# Mutating a minibinder against a RelE/ParE family toxin

The target is a type II toxin-antitoxin system RelE/ParE family toxin from Sphaerotilaceae.

Target sequence: MRARWTREARAQLKHQVHYLAERNRQAADRLYLDAHAAADLIARHPEFGRPIDPRVREWGIGREKRYLLRYVPKALVVDIVEFWHTAQERSLPA

Starting minibinder: SEDEISFAFLEAAVEAIELKNANRESFSKDQEKAFDKADKELAKAVEIKNFKEKRREYKKALRKIAKIFESALKSPDMKKWIKKAKKLLK

The two are predicted to dock like this:
């Protein structure tokens, strides 16, 4: 099976890589490499990600799992539909 | 600059991962394993601070990838990538 990045997911990754590059070039480069390596692992093992609903699964990027890919397995491809930073969406307490 | 040269190697590596994924059916199990070794070398290279050592490790990984692509069923995009990699490997 092969991974296919949606335009939105690719833009989300690029945005975060550029944001990190202004603060820590090495972390930005690591994220860029690790995100694409994660997409490759998802394509080989699409069932291993954590299900978050009947169609969508989650996969942690890198060893620290600070970033996630969300993806949808289909017949011939796996669509990578979202990239996001775990702390940013869950760090807003009420 | 050294950062620009290092990023050129990193971009080539990311493009190779995408090309392998897009052409997965063209790669044998042994070729996938060989690519995994190159991936480990890339992961080490990205962490290296000394430019001369970093470039050496990137070149090592890219040479392995180029050999894999040369032995696989070549697409136009893989041929283009091999040309780009050869310039970086000089």
């Amino acid at each position: 099976m092969r991974a296919r990045w949606t335009r939105e997911a690719r833009a989300q990754l690029k945005h975060q890589v550029h944001y990190l590059a202004e603060r820590n070039r090495q972390a930005a480069d690591r994220l860029y490499l690790d995100a694409h390596a994660a997409a490759d692992l998802i394509a080989r093992h699409p069932e291993f990600g954590r299900p978050i609903d009947p169609r969508v699964r989650e996969w942690g990027i890198g060893r620290e799992k600070r970033y996630l890919l969300r993806y949808v397995p289909k017949a011939l491809v796996v669509d990578i539909v979202e990239f996001w930073h775990t702390a940013q969406e869950r760090s807003l307490p009420a | 600059s050294e950062d620009e040269i290092s990023f050129a190697f990193l971009e080539a590596a990311v493009e190779a991962i995408e090309l392998k994924n897009a052409n997965r059916e063209s790669f044998s199990k042994d070729q996938e394993k060989a690519f995994d070794k190159a991936d480990k070398e890339l992961a080490k290279a990205v962490e290296i601070k000394n430019f001369k050592e970093k470039r050496r490790e990137y070149k090592k990984a890219l040479r392995k990838i180029a050999k894999i692509f040369e032995s696989a069923l070549k697409s136009p995009d893989m041929k283009k990538w091999i040309k780009k990699a050869k310039k970086l490997l000089k």

Every structure and every change in binding described here is a computed prediction, and none has been measured.

## The binder's outer positions and helix 2

What happens when the binder's glutamate 53 goes to lysine and its lysine 80 to glutamate? They sit in helices 3 and 4, and neither has a steady contact with the target. Computed binding goes down. The new residues make no lasting contact either, but other parts of the interface shift. The binder's Lys54 gains a salt bridge to the target's Asp29, while its Leu10, Lys20 and Asn21 lose contacts with Leu33, Asp40 and Arg2, respectively. The effect appears indirect, and the starting design remains the template for further mutations.

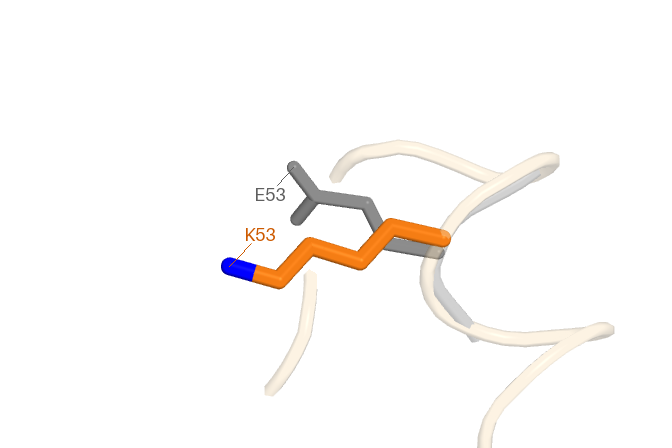
Glutamate 53 to lysine, with the old side chain in gray, the new in orange, and no target residue (blue in these close-ups) near enough to draw. Only one of the repeated predictions is pictured each time, with dashes for its possible hydrogen bonds; only those that persist from model to model count as bonds in the text.

How does the binder respond to serine 6 to glutamine together with lysine 49 to asparagine? Ser6, in helix 1, has no steady partner, and Lys49, in a loop, only grazes the target's Gln26. Predicted binding is much weaker. The mutant cannot be placed on the target with confidence, and such sparse original contacts do not explain why.

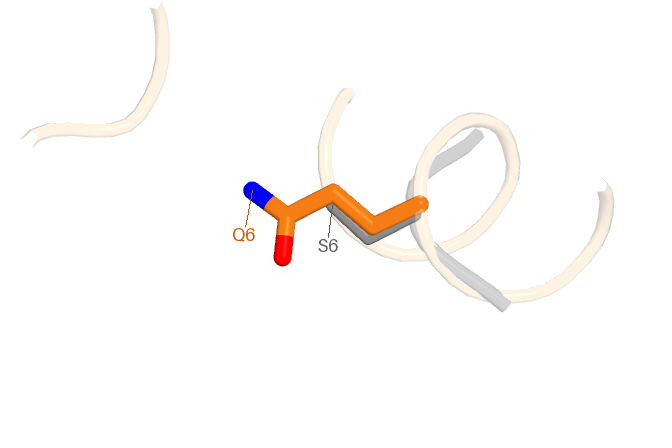
Serine 6 to glutamine, overlaid on the template's pose, with no target residue in range.

What if serine 6 to glutamine is paired instead with aspartate 39 to valine? Asp39, in helix 2, lies near the like charge of the target's Asp40. Predicted affinity is much higher, and this mutant becomes the template. Gln6 stays clear of the target, while Val39 packs against its Leu33. The binder's Ala43 now meets Arg30 and its Val46 meets Gln26, although its Leu10 loses Leu33 and its Asp36 is now close to Asp40. Trading a repelled charge for a hydrophobic contact is a plausible explanation, but neither mutation is tested alone.

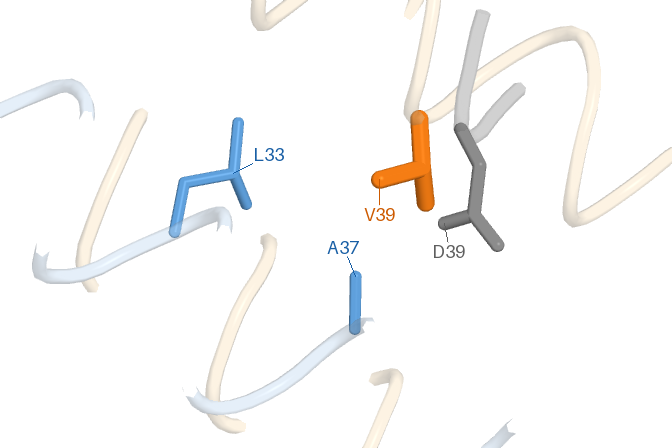
Aspartate 39 to valine beside the target's Leu33 and Ala37.

Does serine 26 to arginine matter, at a helix 1 position with no steady target contact? Computed binding goes up, and the template now carries Arg26 along with Gln6 and Val39. The arginine finds no steady partner either, so contacts do not account for the gain. It might act through the binder's helix stability or overall charge.

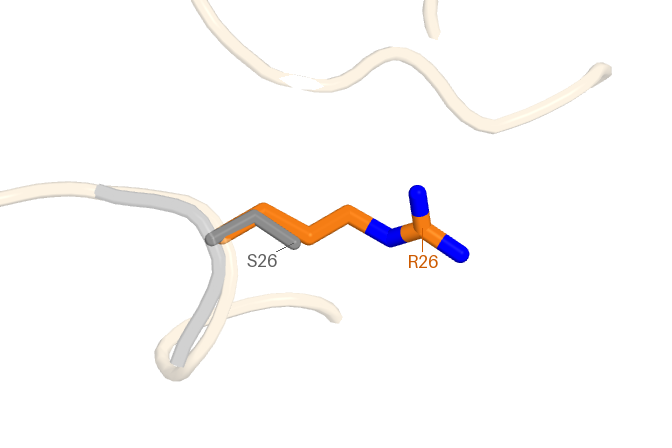
Serine 26 to arginine, with no target residue close enough to show.

## Helix 1 along the target's Tyr32 and His36

What comes of isoleucine 17 to phenylalanine with glutamate 18 to asparagine? The binder's Ile17 rests against the target's His36 and Asp40, and Glu18 forms a salt bridge with its Arg10. The pair is computed to be strongly unfavorable, and no reliable pose emerges. The aromatic ring may be too bulky for the isoleucine's space, and neutral asparagine cannot make the salt bridge. Either could be responsible.

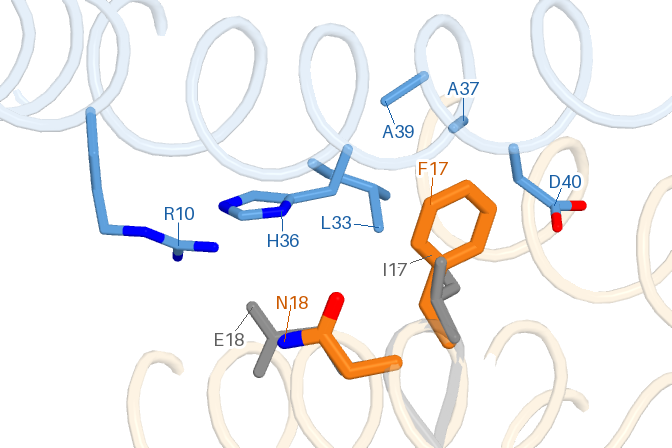
Isoleucine 17 to phenylalanine and glutamate 18 to asparagine, overlaid on the template's pose near the target's Arg10, His36 and Asp40.

And phenylalanine 7 to valine with glutamate 18 to histidine? Phe7 lies against the target's Tyr32, and Glu18 pairs with its Arg10. Predicted affinity is far lower. Val7 merely brushes the target's Arg25, His18 hydrogen bonds to its His36, and the binder's Ile17 picks up Ala37. These new contacts seem a poor exchange for aromatic packing and a salt bridge, though the two losses cannot be weighed separately.

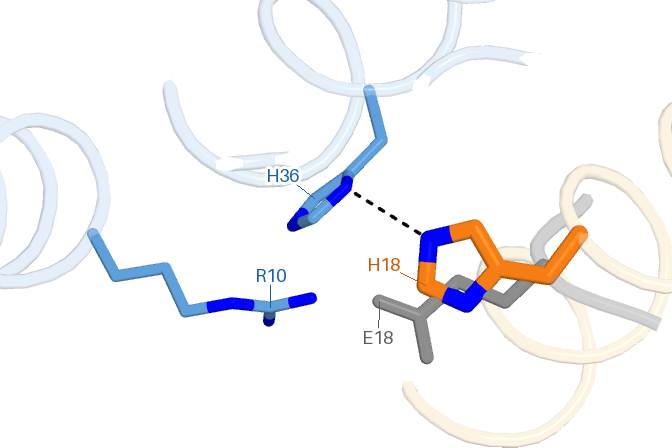
Glutamate 18 to histidine with the target's Arg10 and His36.

What does glutamate 11 to valine do? The binder's Glu11 hydrogen bonds to the target's Tyr32 in the starting design but only skims it in the template. The mutation is expected to hurt. Val11 skims the same ring, so the contacts reveal little. Valine is less suited to a helix than glutamate and cannot hydrogen bond through its side chain, which may contribute.

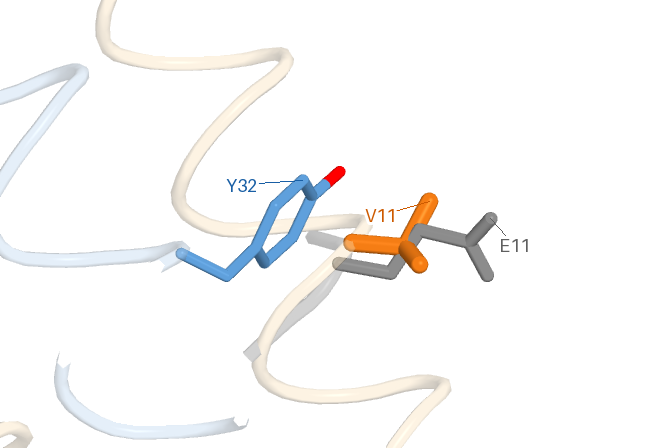
Glutamate 11 to valine next to the target's Tyr32.

## The loop and the face of helix 2

How does lysine 49 to glycine fare, given the loop lysine's light touch on the target's Gln26? Computed binding goes down sharply. Gly49 makes no steady contact, but losing so faint a touch hardly explains the size of the drop. The lysine may help shape the loop or supply a useful positive charge.

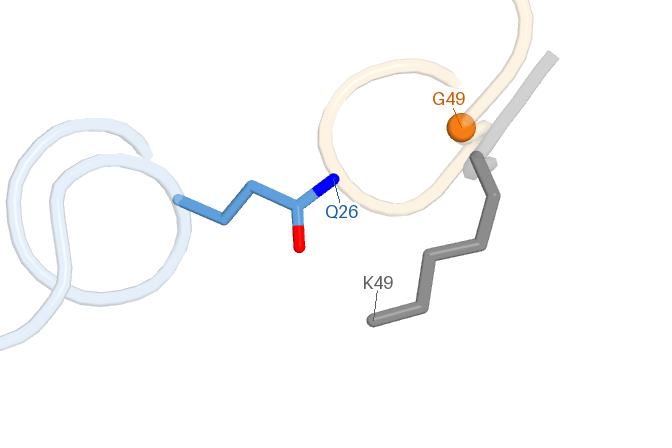
Lysine 49 to glycine near the target's Gln26.

What about glutamate 25 to glycine plus glutamate 32 to aspartate? Glu25, in helix 1, has no steady partner. Glu32, in helix 2, lies along the target's Arg44 and forms a salt bridge with it, despite being near the like charge of Asp40. Predicted binding is far weaker, with no dependable pose. The shorter aspartate may not reach the arginine as well, and glycine may loosen helix 1.

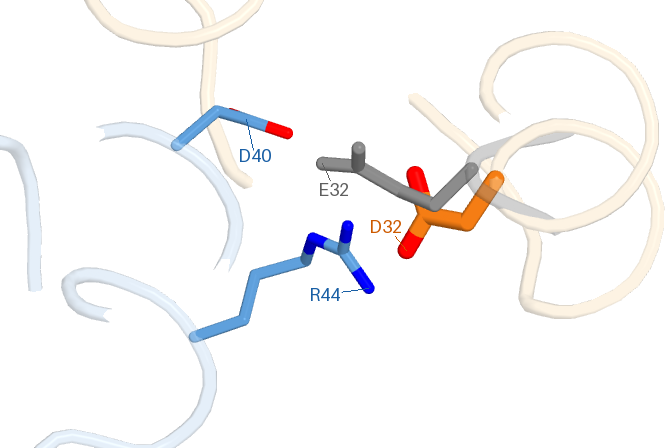
Glutamate 32 to aspartate by the target's Asp40 and Arg44.

What follows from alanine 43 to lysine, where the small helix 2 side chain sits against the target's Arg30? Predicted affinity is lower. Lys43 reaches the target's Leu33 and forms a salt bridge with Asp34, and the binder's Asp3 and Lys54 gain bridges to Arg25 and Asp29. However, its Val39 loses Leu33, its Val46 loses Gln26, and its Asn21 stops packing against Ala3. The longer side chain probably disturbs a close fit that the added charge pairs cannot replace.

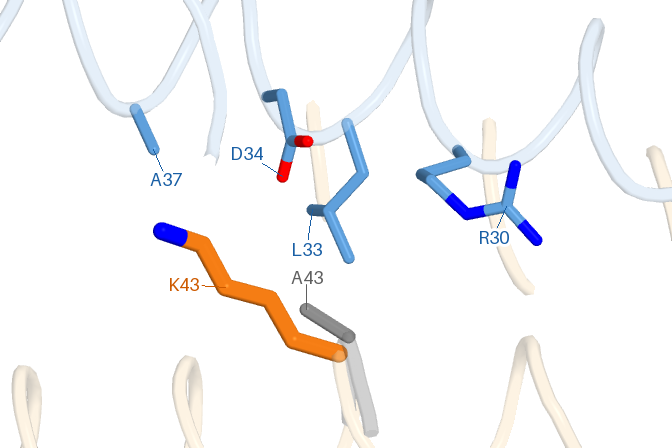
Alanine 43 to lysine among the target's Arg30, Leu33, Asp34 and Ala37.

How do glutamate 11 to histidine and alanine 43 to valine work together? Glu11 grazes the target's Tyr32, and Ala43 meets its Arg30. The combination is computed to be highly unfavorable. His11 has no steady contact, while Val43 keeps Arg30 and adds Leu33. Extra bulk at 43 may again be unwelcome, but the histidine could equally be the cause.

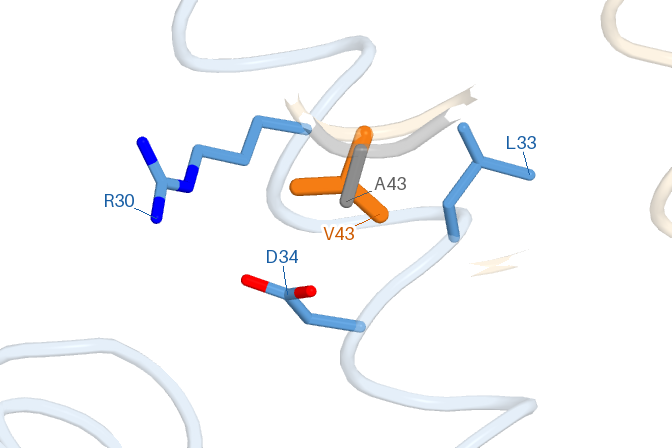
Alanine 43 to valine with the target's Arg30, Leu33 and Asp34.

What is the effect of glutamate 32 to arginine, reversing a binder charge that pairs with the target's Arg44 and sits near its Asp40? Computed binding falls steeply, and the mutant's position on the target becomes uncertain. With only one mutation, the loss can be assigned to this site. The glutamate's attraction to Arg44 apparently outweighs any repulsion from Asp40, and arginine would set like charges side by side.

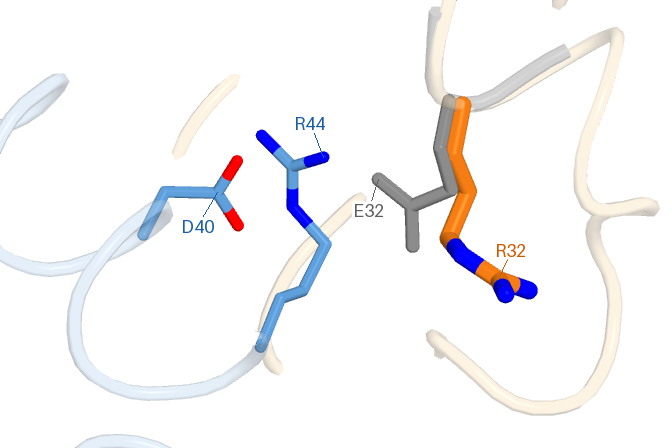
Glutamate 32 to arginine, overlaid on the template's pose by the target's Asp40 and Arg44.

What if aspartate 36 goes to tyrosine and leucine 42 to aspartate, both in helix 2? Asp36 also bridges to the target's Arg44 near Asp40, and Leu42 packs against its Leu33. These mutations are expected to hurt a great deal, and no trustworthy pose is found. One removes a charge pair and the other puts a charge against a hydrophobic side chain, so both are plausible causes.

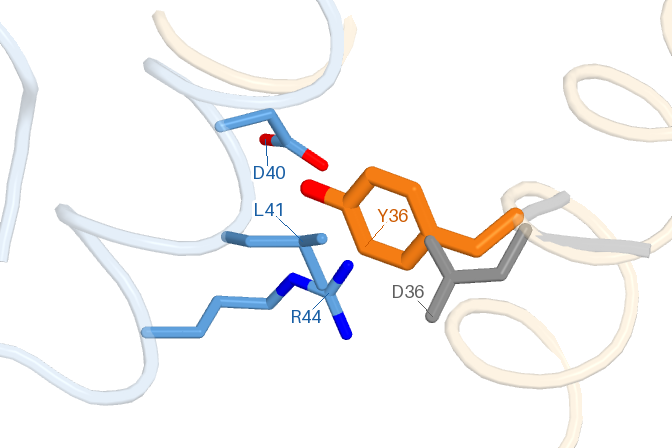
Aspartate 36 to tyrosine, overlaid on the template's pose near the target's Asp40, Leu41 and Arg44.

## The target's patch from Gln26 to Leu33

How does the binder take leucine 10 to aspartate with glutamate 18 to aspartate? Leu10 rests on the target's Asp29, and Glu18 pairs with its Arg10. Predicted affinity is much lower, and the binding mode is unresolved. Asp10 would face another negative charge, while Asp18 keeps its charge but may fall short of the arginine.

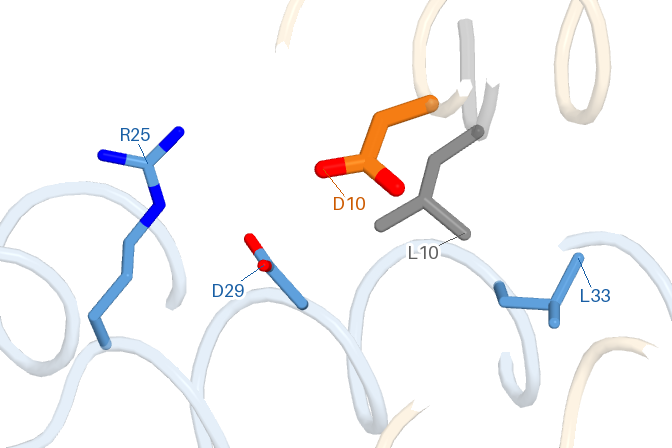
Leucine 10 to aspartate, overlaid on the template's pose near the target's Arg25, Asp29 and Leu33.

Back in the loop, what does lysine 49 to threonine do where the lysine grazes the target's Gln26? Predicted binding is weaker, though the drop is smaller than with glycine. Thr49 has no steady contact. Asparagine, glycine and threonine all lack lysine's length and charge, so one of those properties may matter, but the contacts do not show how.

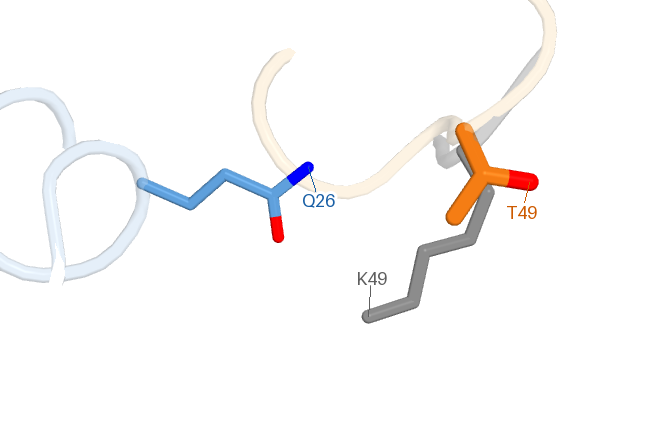
Lysine 49 to threonine near the target's Gln26.

What happens with alanine 43 to arginine, at the spot that meets the target's Arg30? Computed binding goes down. Like lysine, Arg43 reaches the target's Leu33 and bridges to Asp34, and again the binder's Val39 and Val46 lose Leu33 and Gln26. Its Ile17 also loses His36, while its Asn21 gains a hydrogen bond to Asp40. The repeated pattern suggests that a long side chain here displaces its neighbors' packing.

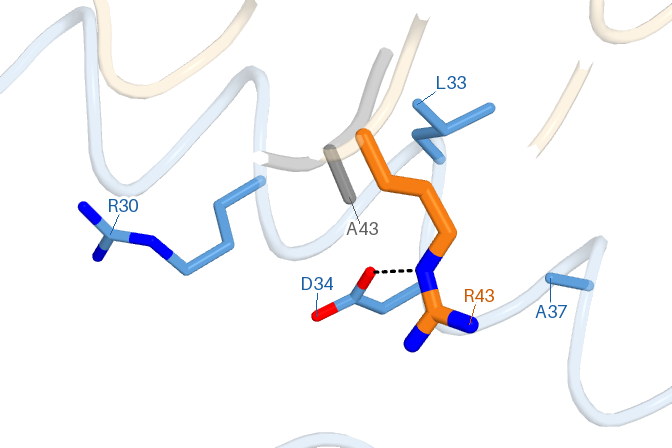
Alanine 43 to arginine among the target's Arg30, Leu33, Asp34 and Ala37.

And leucine 10 to arginine, replacing the binder side chain that lies against the target's Asp29? This mutation is computed to be very unfavorable, and it leaves no convincing pose. An opposite charge might seem a natural partner for aspartate, but the site apparently depends more on leucine's shape and nonpolar surface.

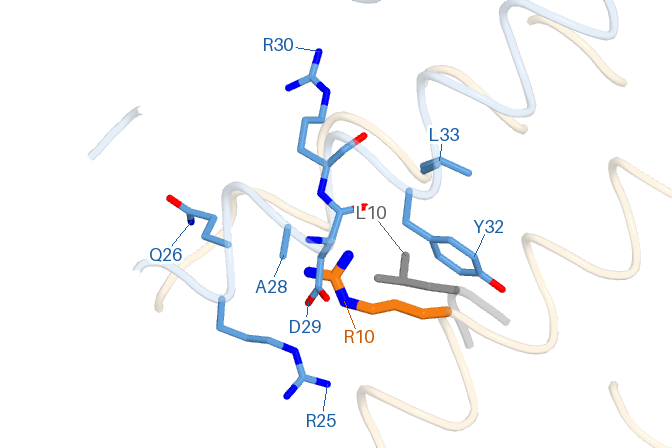
Leucine 10 to arginine, overlaid on the template's pose amid target residues including Asp29, Tyr32 and Leu33.

## Both ends of helix 1

What do leucine 10 to histidine and alanine 22 to glutamate bring? Leu10 packs against the target's Asp29, and Ala22 just brushes its Arg2. Predicted binding is much weaker, and the mutant has no well-defined placement. Histidine, like aspartate and arginine, is more polar than leucine, which fits a need for hydrophobic packing at 10. Glu22 may also play a part.

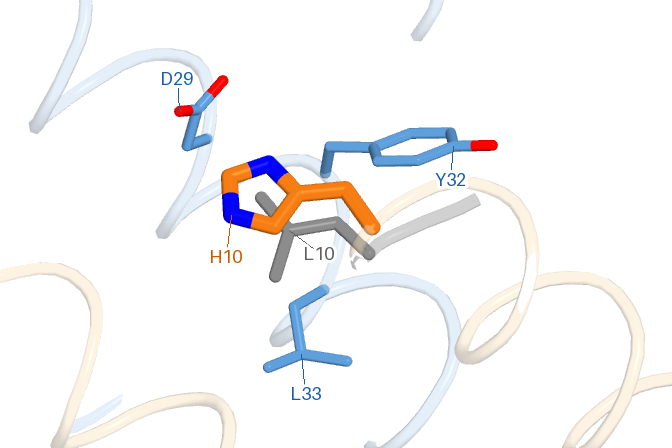
Leucine 10 to histidine, overlaid on the template's pose by the target's Asp29, Tyr32 and Leu33.

How does asparagine 21 to alanine combine with glutamate 32 to alanine? Asn21 nestles against the target's Arg2 and Ala3 and hydrogen bonds to the Ala3 backbone, while Glu32 pairs with Arg44. Predicted affinity drops a long way, and no pose is reliable. Alanine can supply neither the side-chain hydrogen bond nor the salt bridge, and either loss may be enough.

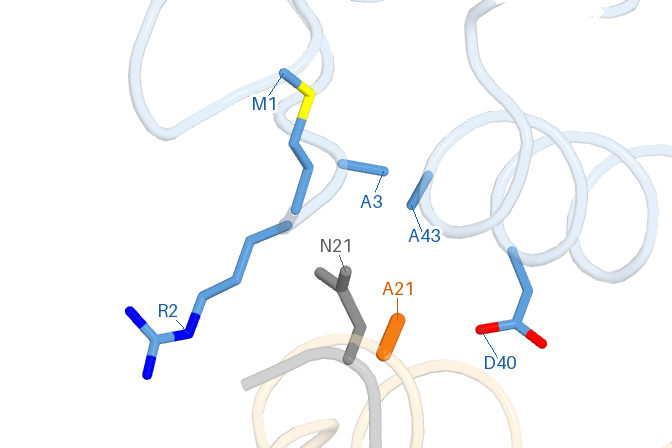
Asparagine 21 to alanine, overlaid on the template's pose near target residues including Met1, Arg2, Ala3 and Asp40.

## The interface as a whole

The best design carries serine 6 to glutamine, serine 26 to arginine and aspartate 39 to valine. Its predicted binding is much stronger than that of the starting design, and its interface is modelled with confidence.

Its sequence is: SEDEIQFAFLEAAVEAIELKNANRERFSKDQEKAFDKAVKELAKAVEIKNFKEKRREYKKALRKIAKIFESALKSPDMKKWIKKAKKLLK

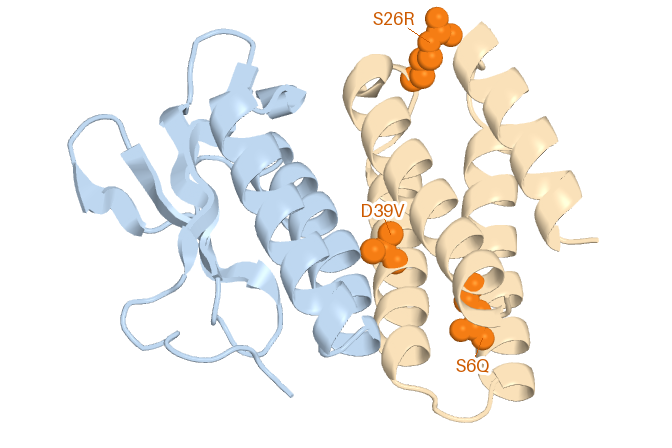
The whole final complex, with the target pale blue, the binder pale orange and the side chains that differ from the start as orange spheres.

The predictions favor a binder that lays hydrophobic side chains from helices 1 and 2 along the target's Gln26 to Asp40 stretch. The binder's Phe7 and Val14 cover Tyr32, its Val14, Val39 and Leu42 gather around Leu33, its Leu10 and Val46 meet Asp29, and its Ile17 rests on His36. Position 43 does best as a small alanine against Arg30.

Around that packing, the favored design places acids opposite the target's arginines: Glu18 at Arg10, Glu32 and Asp36 at Arg44, and Glu47 at Arg30. Its Lys20 and Arg24 pair with the target's Asp40, while Asn21 and Arg24 hydrogen bond to the backbone of Ala3 and Met1. Single mutations support Leu10, Glu32 and Ala43, as well as Glu11, Arg26 and Lys49, whose value the contacts do not explain. The other assignments rest on paired mutations or on the modelled structure alone.

The predictions argue against polar or charged replacements for Leu10, a positive charge at 32, shorter residues at 49 and probably an acid at 39. They also disfavor long side chains at 43, where a new salt bridge comes at the cost of neighboring packing.